Q: What surface of the target, a tail assembly chaperone, does this binder cover?

A: A long, largely nonpolar stretch of helices with some polar and charged side chains, which the 69-residue minibinder meets with two helices and their connecting loop. All structures and outcomes here are computed, and none is measured.

Q: Here is the target: MDLGLLTTRGINKLTKNKKNLTEEERKAQKEKQYLNKVVTRGEVATLVNGAMQSLVEGQNTLWEQQRLLYIQIQCVIELLKEKDIITDEQLEEMAKKVIKDTAGVAEELLSSVEEATKNKSE

And the starting binder: QNESEYEDQFKEQIKIIKRRIKELIIIIKLLKKLLKSADKDSKKLIKKILKPAENNIPQLKPNLAILQA

Structure prediction before any mutation:
Amino acid sequence: MDLGLLTTRGINKLTKNKKNLTEEERKAQKEKQYLNKVVTRGEVATLVNGAMQSLVEGQNTLWEQQRLLYIQIQCVIELLKEKDIITDEQLEEMAKKVIKDTAGVAEELLSSVEEATKNKSE
Amino acid sequence: QNESEYEDQFKEQIKIIKRRIKELIIIIKLLKKLLKSADKDSKKLIKKILKPAENNIPQLKPNLAILQA
């Protein structure tokens, strides 16, 4: 599978195939018009909106890649269970330990990023 | 009022990215544990999945730092 299909452009094509969901498009356009009306310093608001939209589009691409990873790990798990290499009990024990160990590591990683951003906000 | 709406959007995106990083760390650690238990053919499959998964974290961290700034 070419990564190009999982890029922002590939995800946008999938979204357009569901154009019957015009409610979301209308909501986005209505929200955009409202923001333009109430912004007194439009240049700052325009830059923030542009940056946020670019980040959201990039995040959607990464999210779709992560959803593919969820599917792939499920396939691997089923394969290992069919081969009798792991059991449901072993998998449950592995998952519990990983979740417990990850809670501390993830929180530490996220705290490090927050500390760096606070110093920059000064 | 506009600043309050932008702050809410930023906070929501930060929460989503933090959740995705945590979930990605869980996936990577689970794959590594499965790698230790897997047979030779399955190890090859797991490694193919593991490399892209590890690459996603560096792509998410800069976005989190930008949103928190």

Each mutant is compared with the best design so far, the template. What happens with L24P and I46Q, one in each binder helix?

A: The mutant underperforms in silico by a wide margin. Binder Leu24 lies against target Gln66, and binder Ile46 against target Val76, but the mutant has no reliable placement. Proline can break a helix and glutamine makes a nonpolar contact polar, so either could be responsible.

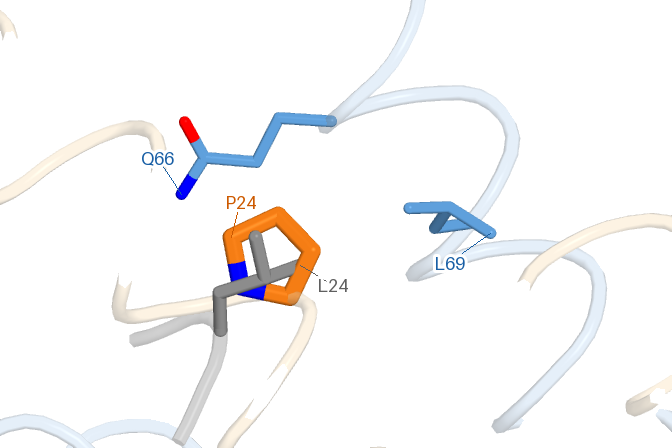
L24P near target Gln66 and Leu69, with the old side chain gray, the new one orange and target residues blue. These views use one predicted model apiece and draw its polar contacts as dashes; the text counts only contacts that most of the models share.

Q: And Y6M with I49L?

A: This pair outperforms the start in silico and becomes the template. Binder Met6 keeps tyrosine's contact with target Val48 but loses its hydrogen bond to Asn49. Binder Leu49 reaches target Leu69 and Ile73, beyond the Gln72 that isoleucine touches. That broader nonpolar contact may help, though the two changes cannot be separated.

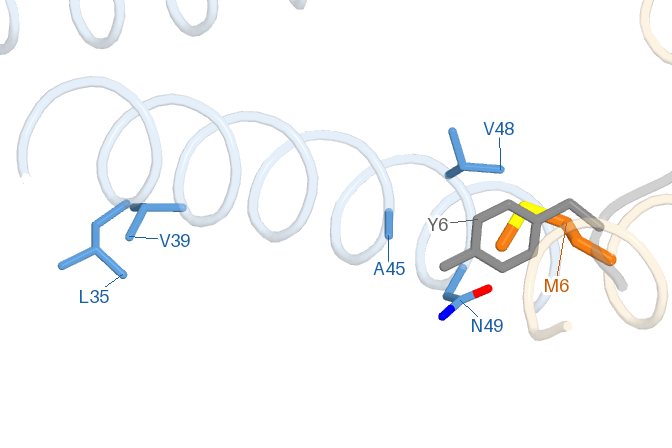
Y6M near target Val48 and Asn49.

Q: What does K18T do in the first helix?

A: It outperforms the template in silico and is kept. Lysine touches target Leu110 and forms a salt bridge with Glu114. Threonine gives up the bridge and nestles against Ala106, Leu109 and Leu110, suggesting that a compact side chain suits this nonpolar patch.

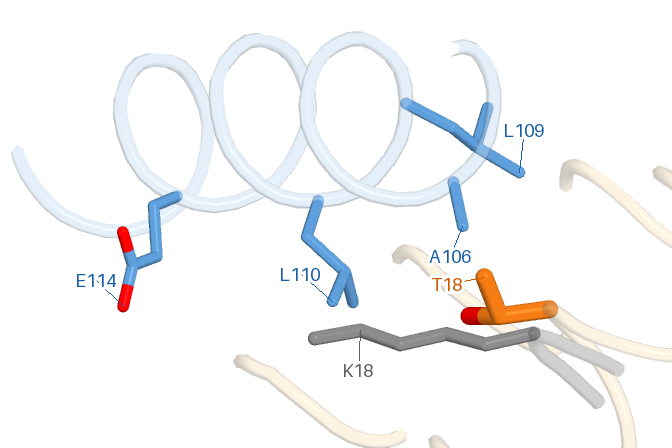
K18T with target Ala106, Leu109, Leu110 and Glu114.

Q: How about K29N, further along?

A: In silico, it underperforms. Asparagine still touches target Val98 but loses lysine's hydrogen bond to the Asp101 backbone, perhaps because it is too short. Binder Thr18 also loses contact with target Ala106 and Leu110.

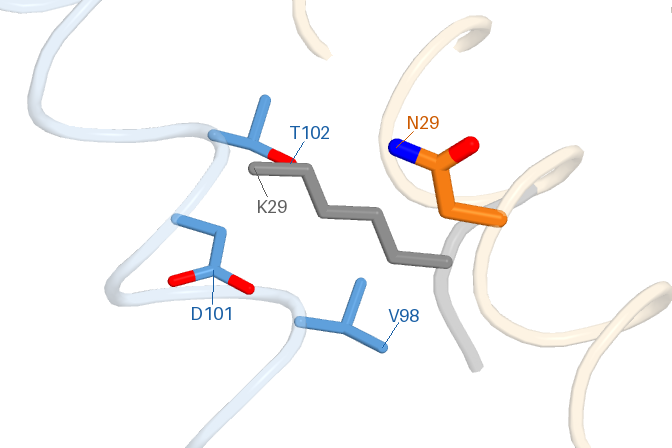
K29N with target Val98, Asp101 and Thr102.

Q: What about D39M in the loop?

A: It underperforms heavily in silico. Binder Asp39 forms a salt bridge with target Lys83 and touches Ile85. With neutral methionine, no dependable complex is predicted, so the charge pair may anchor this end, or aspartate may shape the loop.

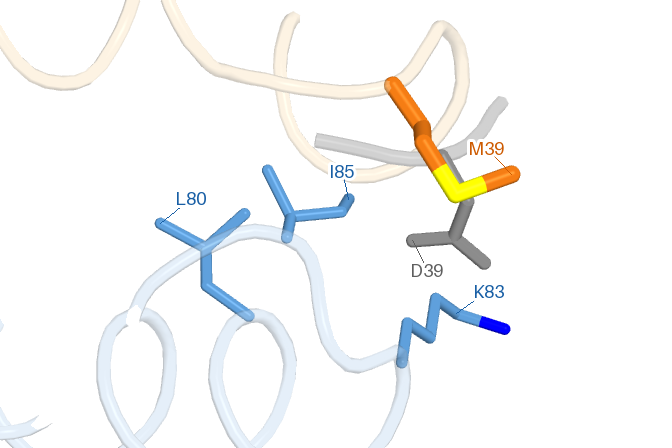
D39M near target Leu80, Lys83 and Ile85.

Q: How does R20I fare?

A: The mutant underperforms in silico. Arginine lies against target Trp63 and hydrogen-bonds to the Gln59 backbone, while isoleucine keeps only the Trp63 contact. A short, branched side chain seems a poorer match for these aromatic and polar neighbours.

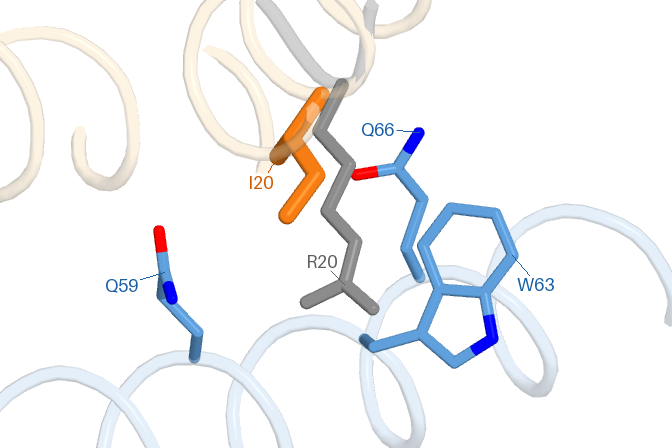
R20I with target Gln59, Trp63 and Gln66.

Q: And E23Y together with L45M?

A: Together they underperform in silico. Binder Glu23 hydrogen-bonds to target Gln66 and Tyr70, whereas tyrosine only grazes Gln66. Binder Met45 meets target Val76 and Leu79 more fully than leucine does. The lost bonds plausibly outweigh that gain, but neither change is tested alone.

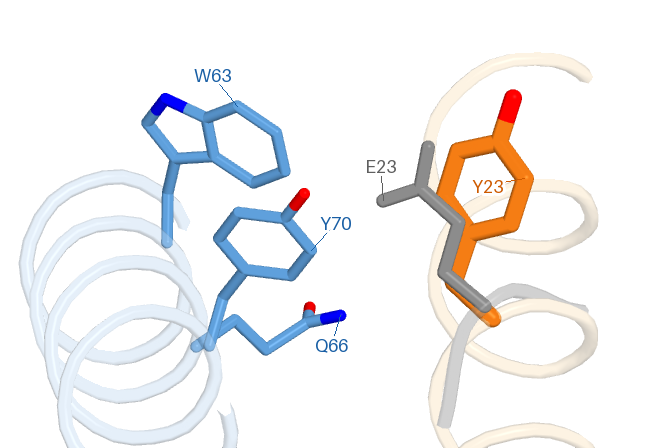
E23Y near target Trp63, Gln66 and Tyr70.

Q: What comes of Q59A and L64Q in the second helix?

A: This mutant severely underperforms in silico. In the template, binder Gln59 rests on target Leu62, and binder Leu64 on target Leu109 and Val113. The mutant's position is too uncertain to assign contacts. Shrinking one side chain and making the other polar may both erode nonpolar packing.

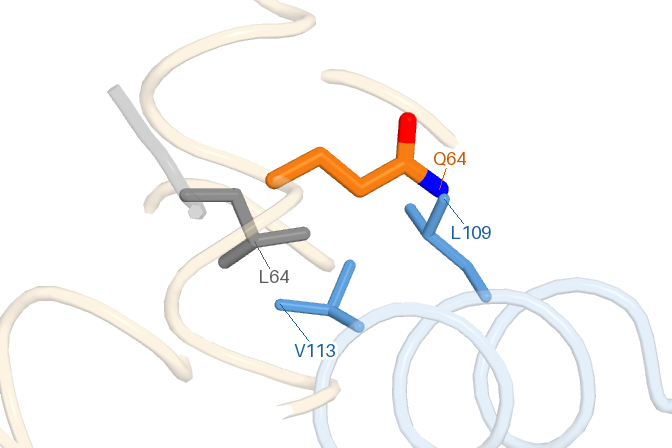
L64Q, laid onto the earlier design's pose, with target Leu109 and Val113.

Q: And Q68E, near the binder's end?

A: It underperforms the template in silico. Glutamine contacts target Val113 and Thr117, but glutamate merely brushes Ala116. Its negative charge may be unwelcome near target Glu114.

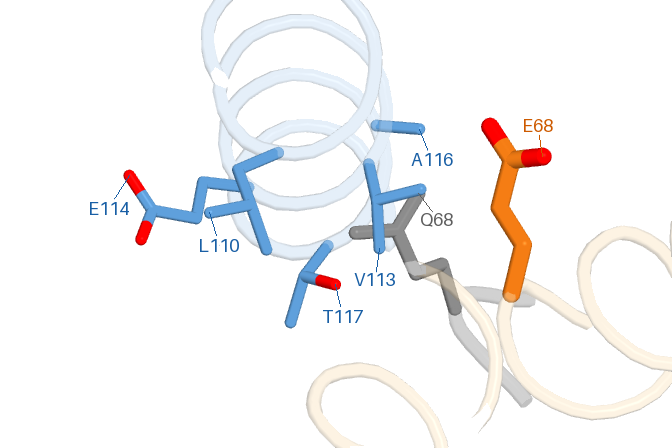
Q68E with target Val113, Glu114, Ala116 and Thr117.

Q: What does Q9K do?

A: It roughly ties in silico, and the template stays. Both side chains only skim target Met52, which may explain the tolerance. Binder Lys29's hydrogen bond to target Asp101 disappears here too, so that bond alone is unlikely to explain the K29N result.

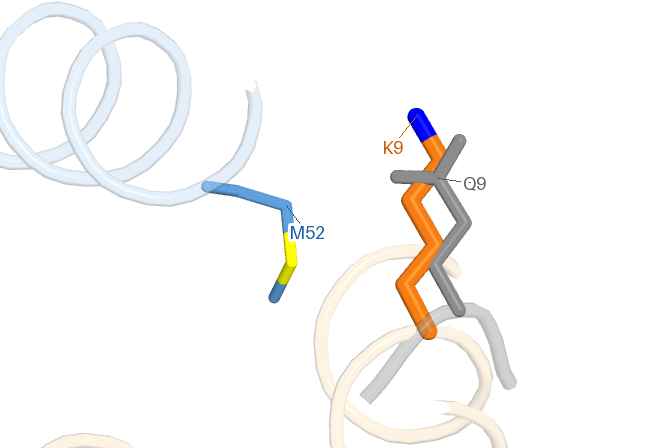
Q9K beside target Met52.

Q: How do L60I and N63S fare together?

A: They underperform in silico. Binder Ile60 retains the contact with target Leu62, and binder Ser63 retains target Leu55 while adding a hydrogen bond to Gln59. Elsewhere, binder Glu23 and Ile27 lose target Tyr70. The local contacts do not explain the decline.

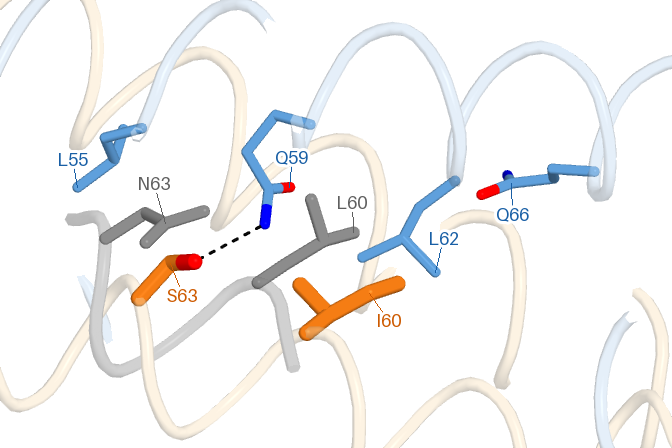
L60I and N63S with target Leu55, Gln59 and Leu62.

Q: What about K29E with L67G?

A: In silico, the pair underperforms by a long way. Binder Glu29 touches target Val98 and Thr102 but loses the bond to Asp101, whose charge may repel it. Glycine removes binder Leu67's packing against target Met52 and Leu55 and may loosen the helix. Binder Glu23's hydrogen bonds also vanish. Either change could contribute.

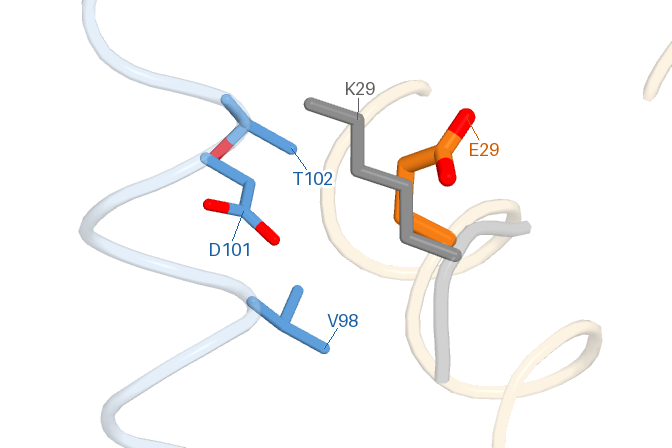
K29E with target Val98, Asp101 and Thr102.

Q: And N63L on its own?

A: It outperforms the template in silico and replaces it. Asparagine touches target Leu55, while leucine covers both Leu55 and Gln59. Binder Gln13 and Ile16 also gain contacts there. Better nonpolar coverage apparently outweighs losses that include binder Arg20's hydrogen bond to the target Gln59 backbone.

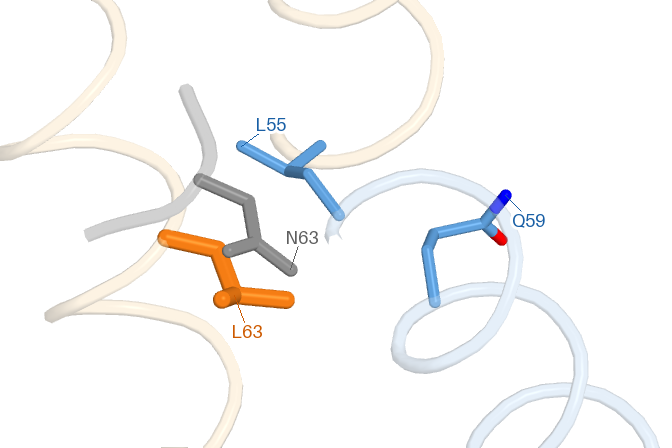
N63L with target Leu55 and Gln59.

Q: What happens with I25Q in the first helix?

A: The mutant underperforms in silico. Isoleucine lightly touches target Thr102 and Val105, and glutamine makes no lasting contact. Binder Thr18 and Lys22 lose contacts too, so isoleucine may support the surrounding packing.

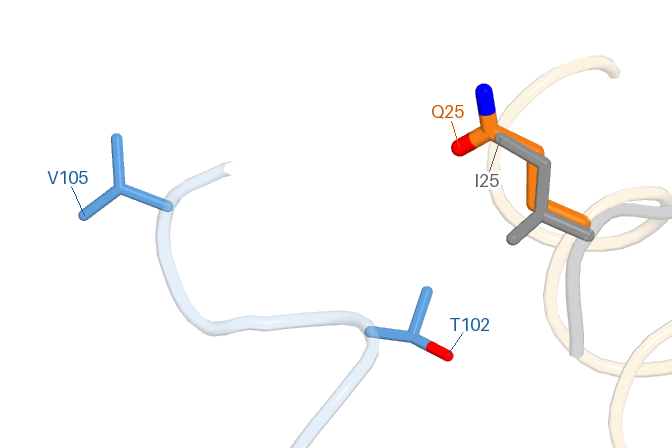
I25Q near target Thr102 and Val105.

Q: How does R20H compare?

A: Histidine underperforms arginine in silico. Arginine now spans target Trp63 and Gln66, while histidine keeps Trp63, loses Gln66 and hydrogen-bonds to Gln59. Taken with R20I, this suggests that arginine's length or charge matters more than a bond to Gln59.

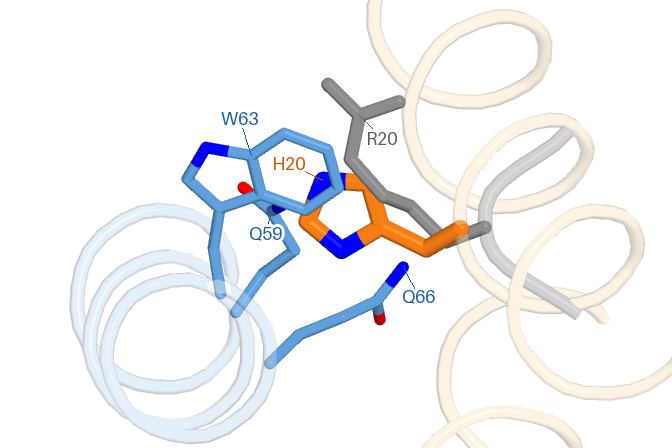
R20H with target Gln59, Trp63 and Gln66.

Q: And S37H with Q68L?

A: The combination outperforms the template in silico and is carried forward. Binder His37 settles against target Met94, which serine hardly reaches. Binder Leu68 extends glutamine's contact with target Val113 to Leu110 and Glu114. A nonpolar side chain plausibly suits that spot, but the credit cannot be divided between the changes.

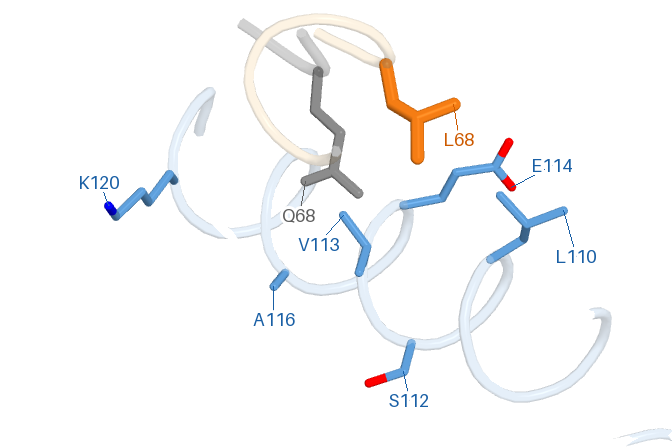
Q68L with target Leu110, Val113 and Glu114.

Q: Which design is best overall?

A: That last mutant, which carries Y6M, K18T, S37H, I49L, N63L and Q68L. It far outperforms the start in silico, and its interface is predicted with confidence.

Its sequence is: QNESEMEDQFKEQIKIITRRIKELIIIIKLLKKLLKHADKDSKKLIKKLLKPAENNIPQLKPLLAILLA

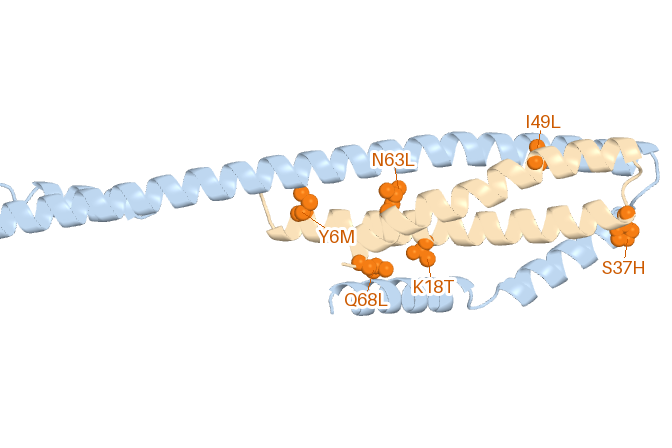
The final complex, with the target pale blue, the binder pale orange and side chains that differ from the start as orange spheres.

Q: What does this target want from a binder?

A: The predictions favor nonpolar coverage along its helices: binder Leu63 on target Leu55 and Gln59, compact Thr18 by target Ala106 and Leu110, and Ile25 retained nearby. With evidence only from paired changes, they also favor leucines at binder positions 49, against target Leu69 and Ile73, 67, against Leu55, and 64 and 68, around Val113.

Among charged binder residues, they favor Asp39 facing target Lys83, Arg20 across Trp63 and Gln66, Lys29 by Val98 and, less certainly, Glu23 bonding to Gln66 and Tyr70. They disfavor shortening Arg20 or Lys29, neutralizing Asp39 and placing an acid at binder position 68. Proline or glycine within the helices and polar replacements for nonpolar contacts also look risky, and an extra hydrogen bond does not guarantee better predicted binding.